# Substitutions in a minibinder against a Sphingobium SspB protein

The binder covered a patch of β-strands, neighbouring loops and a short stretch of helix on an SspB family protein from an unclassified Sphingobium. This surface mixed aromatic side chains, exposed backbone and charged groups. The 75-residue minibinder met it mainly through its first and third helices.

Target sequence, possibly one domain of the protein: MSDDLPDSLIPYDEIVQEALRAVVGRVLGEVQTTGGLPGAHHFYITFKTQALGVDIPRHLIERFPDEMTIVLQNKFWDLKVSDVHFEVSLTFSQVAAHLVIPFSAITAFVDPAVNFALQFQVQGDEAPEPHEAAENDAPQAVAEDGSNVVTVDFGKKK

Starting binder: QYFYPYEDDSEYLQDLLMEAQEILRKRRGPGGEREVERIFEEAIRRARSARLRRRLRSILAFLREEFARRRRRAQ

Backbone model:
Amino acid sequence: MSDDLPDSLIPYDEIVQEALRAVVGRVLGEVQTTGGLPGAHHFYITFKTQALGVDIPRHLIERFPDEMTIVLQNKFWDLKVSDVHFEVSLTFSQVAAHLVIPFSAITAFVDPAVNFALQFQVQGDEAPEPHEAAENDAPQAVAEDGSNVVTVDFGKKK
Amino acid sequence: QYFYPYEDDSEYLQDLLMEAQEILRKRRGPGGEREVERIFEEAIRRARSARLRRRLRSILAFLREEFARRRRRAQ
Repeated sequence: MSDDLPDSLIPYDEIVQEALRAVVGRVLGEVQTTGGLPGAHHFYITFKTQALGVDIPRHLIERFPDEMTIVLQNKFWDLKVSDVHFEVSLTFSQVAAHLVIPFSAITAFVDPAVNFALQFQVQGDEAPEPHEAAENDAPQAVAEDGSNVVTVDFGKKK
Repeated sequence: QYFYPYEDDSEYLQDLLMEAQEILRKRRGPGGEREVERIFEEAIRRARSARLRRRLRSILAFLREEFARRRRRAQ
């Protein structure tokens, strides 16, 4: 049924994705400004390791040639947020690594302390249409209100 | 494993998450998922603080959502 709708001249899906990626940038920008995560917040950030603009140590790409998840908690440094990416240093297996991660490479941002989650379609170059995402994706771009909101709940549902 | 707290649990949790995701990449299907669950259930049993146990459970819940998403995409 959804394929029978007329094409919108307003690219709502793209606009929503850009707005939600900006939410991630704003949250990380606040963390940069305050120098840490408040309270019990911690972030799981999943990204495509070989997406355009990702710069991470080669051994991480070798271990995770498709996607990798980092946990931002208490120990990270050199967090720098721009309008297109963030940079951060973390320790993996006792070895420091500096990561550059474009927001366009992020596939998930999750803060389980407050059951907040965003999921994104990966933007390749001119984003060839992600056909498998179409079968699952209509309700996944919005974290709060809309009728198509998907919220990640970590074990709280009854 | 050499458990010196690196000021916090973040480095341990990050390394364990990476091990789990590497297992899932190398062992597709339910065998890899069961191995990851055993690893986290053991880590939760061994955890000496409630804070570490909560964070391990948080990661396991995150991974279980990944298991569910993978099964939906495979269909």

All structures and effects on binding were computed rather than measured. Each variant was built on and compared with the template, meaning the best design up to that point. Substitutions always refer to binder residues.

## 1. E11D and M18L

In helix 1, E11 formed a salt bridge with target K75 and touched T91, while M18 lay against target F64, M68 and F92. The E11D/M18L form was predicted to grip the target more tightly and became the template.

Both new residues kept the same partners. Their shorter, less flexible side chains may have cost less to hold in place, though neither was tested alone.

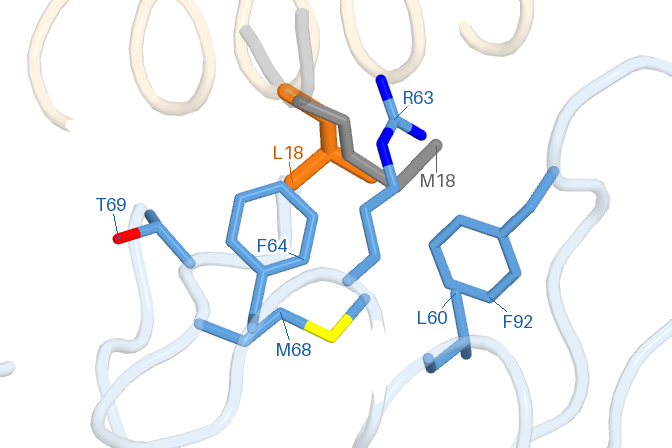
M18L near target F64, M68 and F92, with the old side chain gray, the new one orange and target residues blue. Dashes in these pictures mark polar contacts in a single prediction; some don't hold up in repeat predictions, and the text doesn't count them.

## 2. P5G, Y12F and S58D

Loop residue P5 grazed target Q94, Y12 in helix 1 had no lasting contact, and S58 in helix 3 hydrogen-bonded to target H42 and Y44. The short version: likely much worse binding.

G5 and F12 made no stable contact, and D58 rested on target P112. The binder shifted, and its F62 left target Y44 and T69. A carboxylate may have fitted poorly where the small hydroxyl had been.

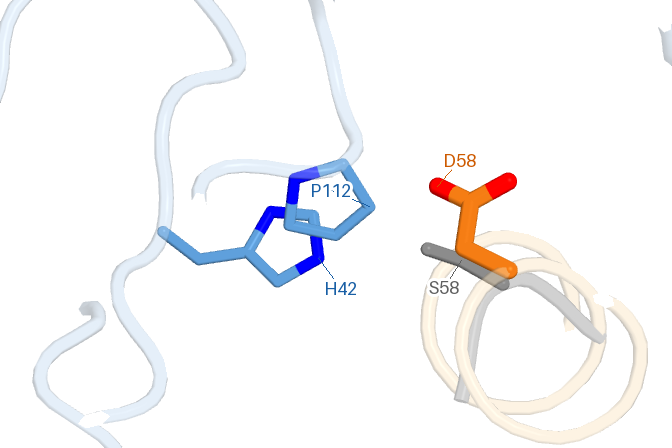
S58D near target H42 and P112, with the old binder laid onto the new pose.

## 3. D15E and E22S

In helix 1, D15 hydrogen-bonded to the backbone of target S93. E22 lay against target R63 and F64, forming a salt bridge with the arginine. With these substitutions, predicted binding went down sharply.

E15 kept the backbone bond, but S22 only brushed target F64. The missing salt bridge was the likelier cause.

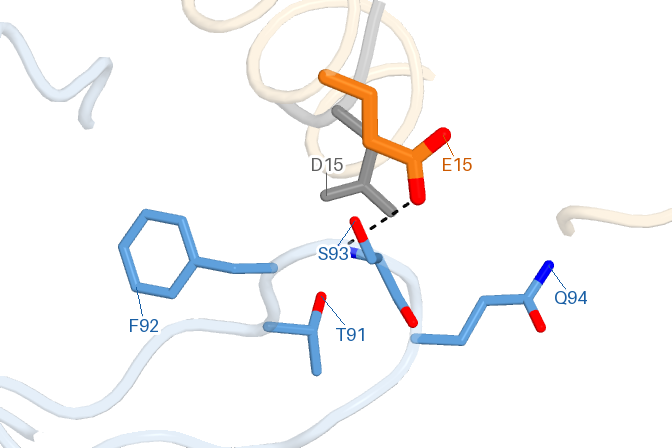
D15E beside target T91, F92, S93 and Q94.

## 4. R55L and F62H

In helix 3, R55 leaned on target H42 and hydrogen-bonded to Q73, while F62 covered target Y44 and T69. This form was predicted to hold the target far less tightly.

L55 still touched target H42 but could not bond to Q73, and H62 met target V110 instead of Y44 and T69. The binder moved. Losing either the polar link or the phenyl ring could have been responsible.

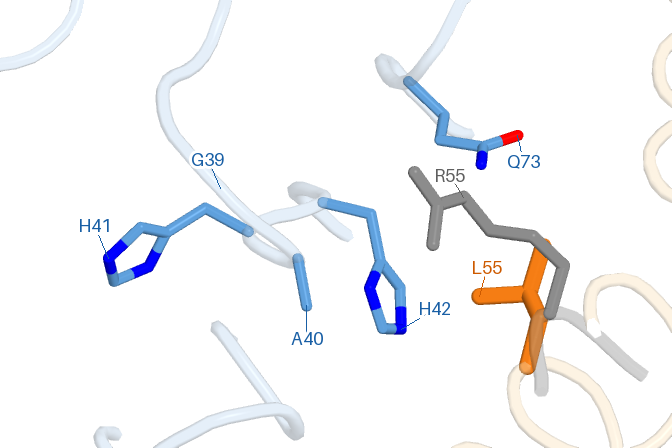
R55L near target H41, H42 and Q73.

## 5. R51N and F62L

R51 in helix 3 had no regular target partner, whereas F62 sat on target Y44 and T69. In short, binding was likely much worse.

N51 also stayed clear, and L62 only skimmed target V110. The pose changed, and binder S58 lost its bond to target Y44. Hydrophobicity alone seemed insufficient at position 62, where the broad ring probably mattered.

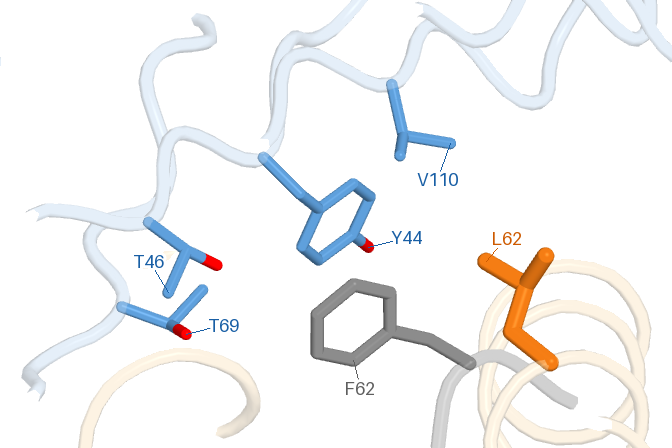
F62L among target Y44, T46, T69 and V110.

## 6. Y6R and R55A

Loop residue Y6 made no sustained contact, while R55 reached target H42 and Q73. Modelled binding went down with this pair.

R6 found no partner, A55 scarcely reached target Y44, and the binder repositioned. As with leucine, the bond to target Q73 was gone, suggesting a role for arginine's long reach and polar tip.

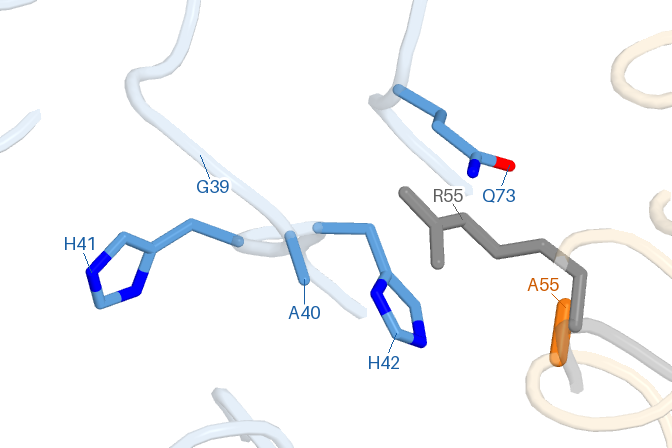
R55A near target H41, H42 and Q73.

## 7. D8Q, D15R and Q21Y

Loop residue D8 touched target K75, and D15 bonded to the backbone of target S93. In helix 1, Q21 rested on target F64 and hydrogen-bonded to T69. The resulting binder was expected to grip much more weakly.

It could not be placed reliably, so its contacts were unknown. Reversing the charge at 15 or crowding position 21 with a ring were plausible causes.

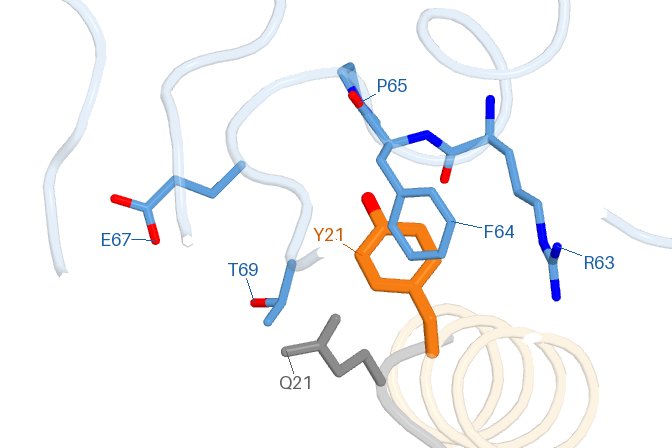
Q21Y near target F64 and T69, with the variant laid onto the earlier design's pose.

## 8. Q14S and E22D

Q14 in helix 1 hydrogen-bonded to the backbone of target T69 and V71 and lay against I70 and F92. E22 paired with target R63 and touched F64. The short version for this pair: likely far worse binding.

S14 made only glancing contacts, D22 kept target F64 but lost R63, and the pose shifted. Both replacements were apparently too short to reach the original polar partners.

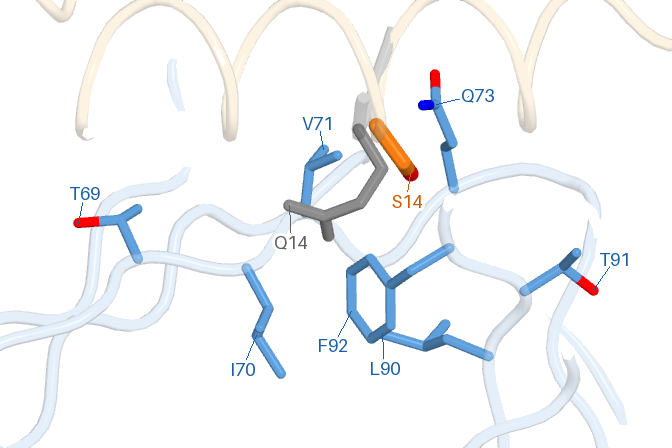
Q14S near target T69, I70, V71 and F92.

## 9. D11S and E22D

D11 touched target T91 and formed a salt bridge with K75, as E22 did with target R63. Computed binding fell steeply.

S11 retained only target T91, and D22 only target F64. Both salt bridges disappeared, so their costs could not be separated. Again, keeping the charge at 22 did not preserve the pairing, probably for lack of length.

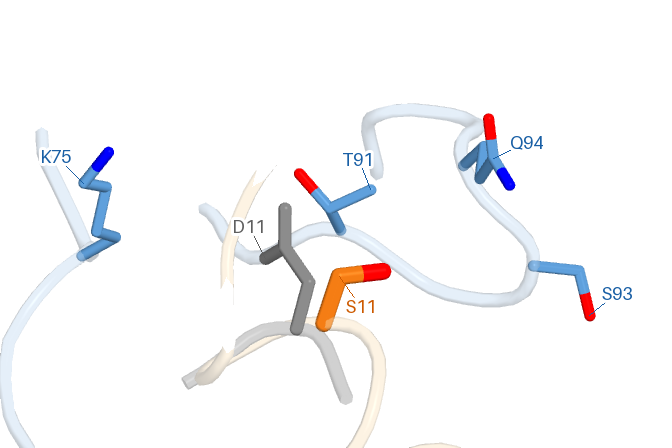
D11S beside target K75 and T91.

## 10. P5M and E19D

P5 brushed target Q94, and E19 in helix 1 made only marginal contact with target R63. The P5M/E19D form was predicted to grip more tightly, and both substitutions entered the template.

M5 remained peripheral, while D19 formed a salt bridge with target R63. That pairing was the likelier source of the gain, with the shorter acid apparently better placed here.

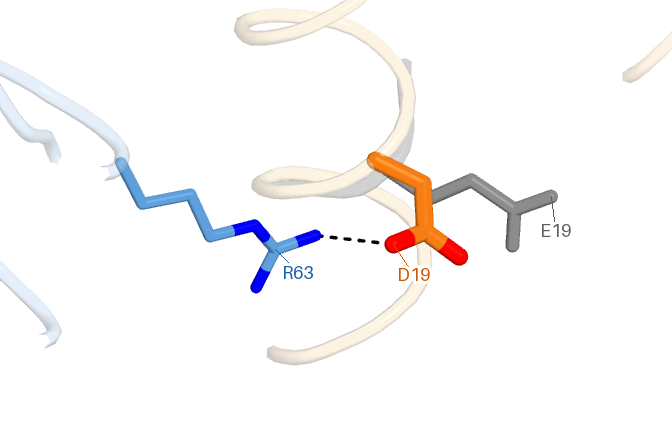
E19D next to target R63.

## 11. S58D and F62M

S58 hydrogen-bonded to target Y44, and F62 lay across target Y44, T69 and V110. In brief, binding was likely far worse.

D58 again met target P112, and M62 kept only target Y44. The binder shifted, and its I59 lost a backbone bond to that tyrosine. Both positions seemed sensitive to shape, with flexible methionine an incomplete stand-in for the ring.

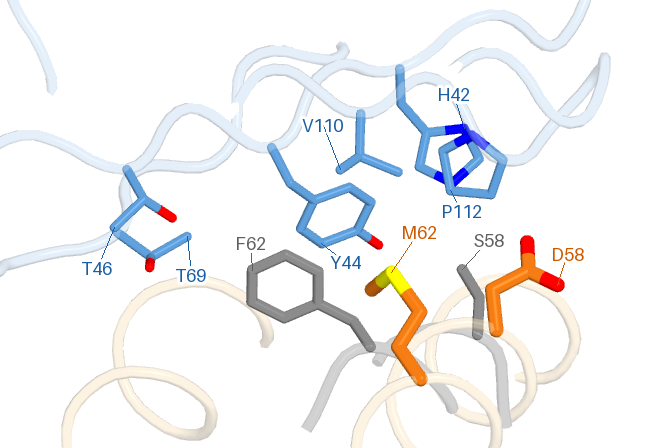
F62M and S58D near target H42, Y44, T69, V110 and P112.

## 12. D8H, E41N and I59E

D8 touched target K75, and E41 in helix 2 had no persistent contact. I59 in helix 3 rested on target Y44 and bonded to it through the binder backbone. Predicted binding stayed about the same, and the template was kept.

H8 still touched target K75, and N41 remained free. E59 stayed against target Y44, although the bonds to it from binder positions 58 and 59 vanished. New contacts, from binder S10 to target N74 and binder L17 to target Y44, may have compensated.

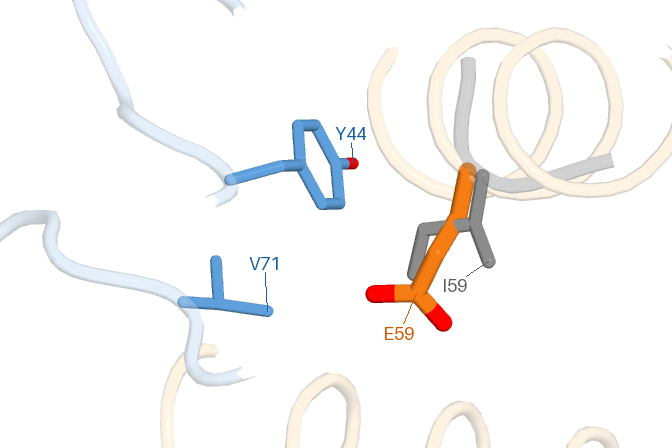
I59E near target Y44 and V71.

## 13. D8H and E66K

D8 lay against target K75, and E66 in helix 3 sat close to the similarly charged target E67. This form was predicted to grip far less tightly.

No dependable pose emerged. Since D8H had just been tolerated in other company, suspicion fell on E66K. Reversing the charge might have been expected to relieve repulsion, and the contacts left the result unexplained.

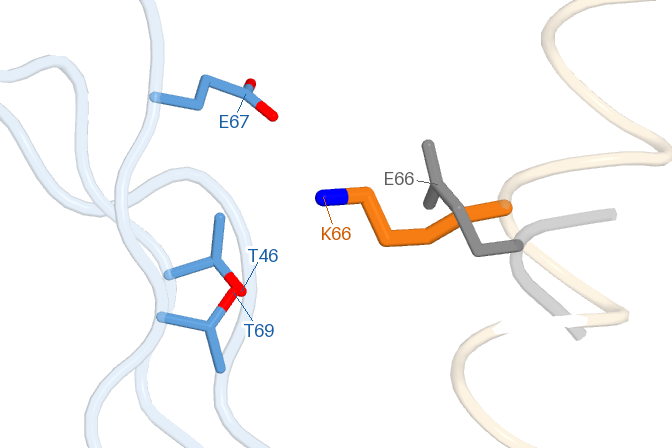
E66K near target T46, E67 and T69.

## 14. L13V and L17F

In helix 1, L13 grazed target Q73 and L17 rested on target T69. The short version: likely worse binding.

V13 lost contact, while F17 spread over target Y44, T69 and V71. However, binder Q14 lost its bond to the backbone of target T69, and binder Q21 lost a bond to the same residue. The larger ring may have gained packing at the expense of those hydrogen bonds.

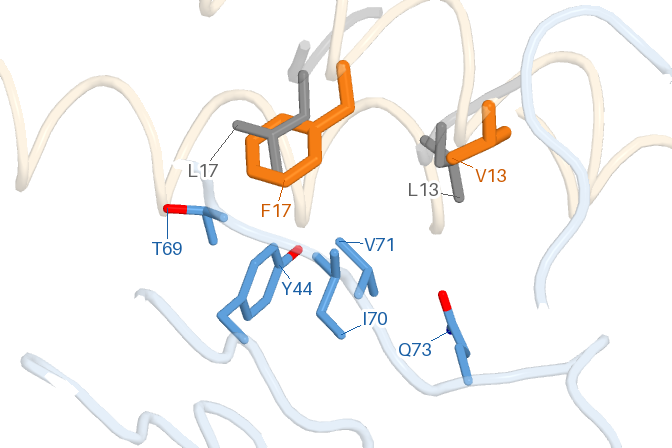
L17F and L13V near target Y44, T69, V71 and Q73.

## 15. D8H, S10D and R69E

D8 touched target K75, S10 in helix 1 lay against target Q73, and R69 in helix 3 brushed target Q119 and Q140. Predicted binding went up, and all three substitutions joined the template.

H8 kept its partner, and E69 had no stable contact. D10 nestled against target N74 and K75 and hydrogen-bonded to their backbone, while binder R55 gained packing on target Q73. Aspartate readily accepts bonds from backbone NH groups, making S10D the most plausible contributor, although it was not isolated.

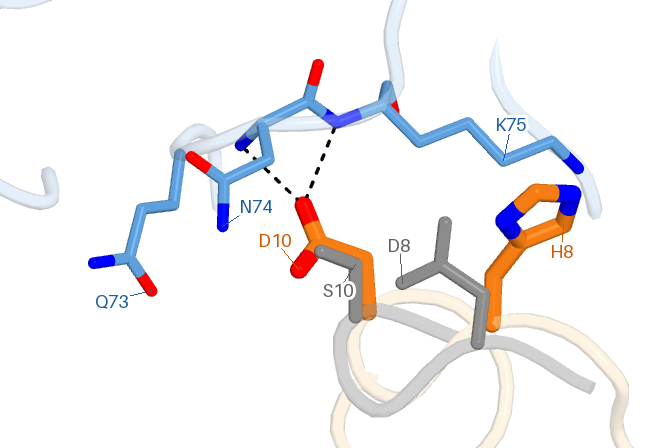
S10D and D8H beside target Q73, N74 and K75.

## 16. E42D and I59E

E42 in helix 2 had no steady partner, while I59 lay on target Y44 and made a backbone bond to it. The E42D/I59E form was modelled as gripping much less tightly.

D42 stayed unengaged, and E59 touched and hydrogen-bonded to target Y44. The binder shifted, its S58 lost target H42 and Y44, and its R55 no longer lay against target Q73. Glutamate may have disturbed its neighbours more here than in variant 12.

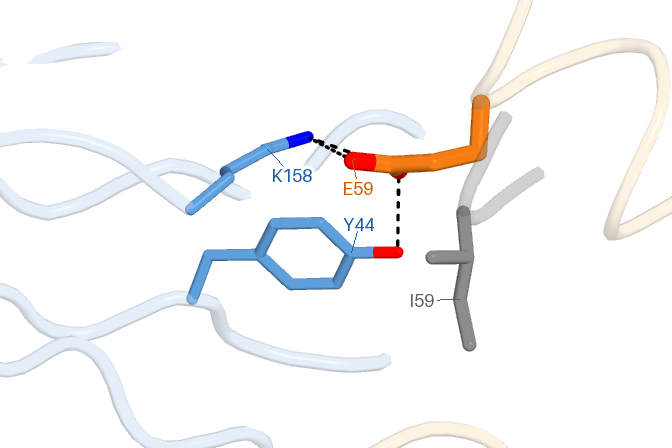
I59E near target Y44 and K158.

## 17. R27E and I59E

Loop residue R27 made no lasting contact, and I59 sat against target Y44. In short, binding was again likely far worse.

E27 found no partner, and E59 bonded to target Y44. The losses at binder S58 and R55 recurred, implicating the shared I59E. Its near-neutral showing in variant 12 suggested that the cost depended on the surrounding sequence.

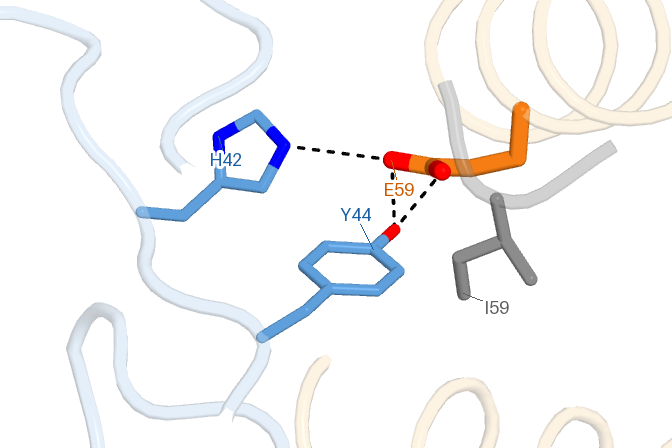
I59E beside target H42 and Y44.

## 18. L16A, I59E and L60Q

L16 in helix 1 and L60 in helix 3 had no consistent target contact, while I59 met target Y44. Expected binding dropped sharply.

The binder's position was too uncertain to assign contacts. Beyond any effect of I59E, replacing the leucines may have loosened the packing between the binder's own helices.

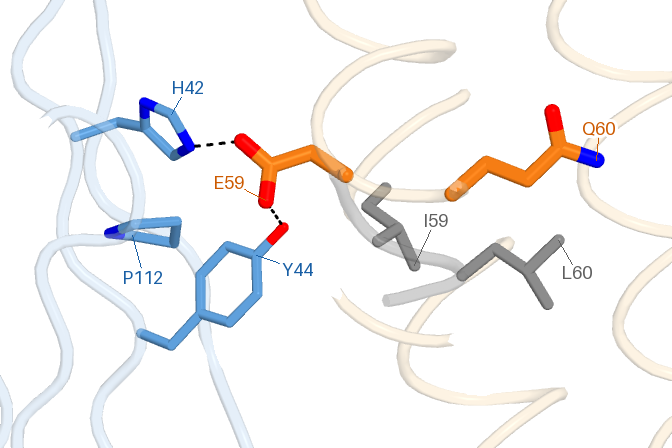
I59E and L60Q near target H42, Y44 and P112.

## 19. L18V, Q21H and E22Y

L18 sat against target F64, M68 and F92, Q21 hydrogen-bonded to target T69, and E22 paired with target R63. This form was predicted to grip far more weakly.

The prediction gave no trustworthy placement. Hydrophobic fit, hydrogen bonding and charge had changed together along one face of helix 1, so no single substitution could be blamed.

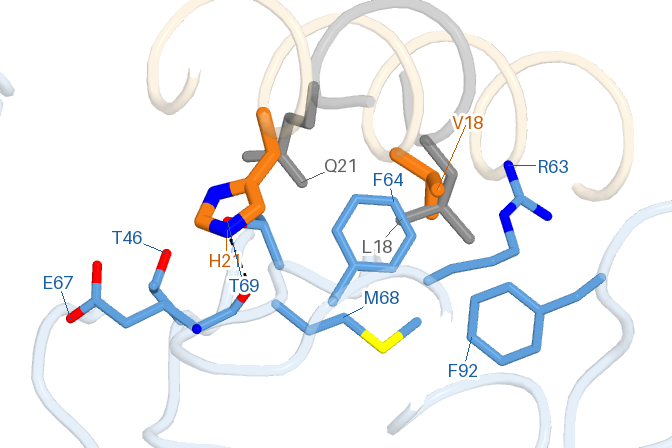
Q21H and L18V near target R63, F64, M68, T69 and F92.

## What the target wanted from a binder

The best design was variant 15, carrying P5M, D8H, S10D, E11D, M18L, E19D and R69E. Its modelled interface was confident, and its predicted binding was far better than that of the start.

Final binder: QYFYMYEHDDDYLQDLLLDAQEILRKRRGPGGEREVERIFEEAIRRARSARLRRRLRSILAFLREEFAERRRRAQ

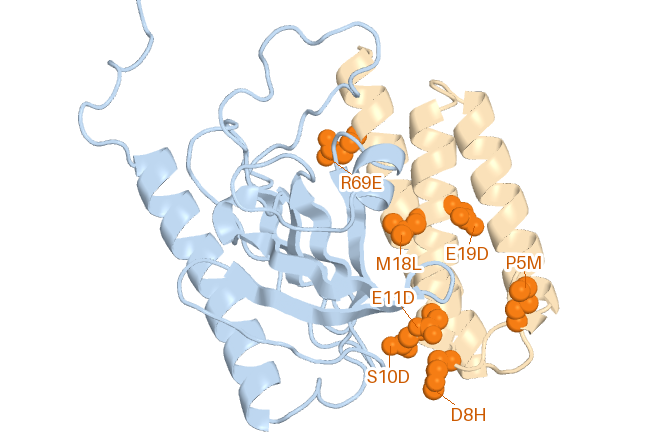
The final complex, with the target pale blue, the binder pale orange and side chains that differ from the start as orange spheres.

Substitutions always came in groups, so preferences at single positions remained inferences. Along helix 1, the predictions favored well-placed acids: D10 at the backbone of target N74 and K75, D11 at the K75 side chain, D15 at the S93 backbone, and D19 and E22 at R63. Length appeared to matter, since aspartate suited 19 but lost the salt bridge at 22. Binder Q14 and Q21 supplied hydrogen bonds around target T69 and V71, and binder R25 bonded to the backbone of target R63. Leucine suited both 17, on target Y44 and T69, and 18, on target F64, M68 and F92.

Along helix 3, the predictions favored arginine at 55 to reach target Q73, a small hydroxyl at 58 for target H42 and Y44, isoleucine at 59 against Y44, and phenylalanine at 62 across target Y44, T69 and V110.

The predictions argued against shortening binder Q14, E22 or R55, placing rings at 17 or 21, replacing F62, and putting an acid at 58 or, in most settings, at 59. E66K also warranted caution, despite the acidic target residue nearby. Added contacts tended to accompany better predicted binding when the existing hydrogen bonds and salt bridges were preserved.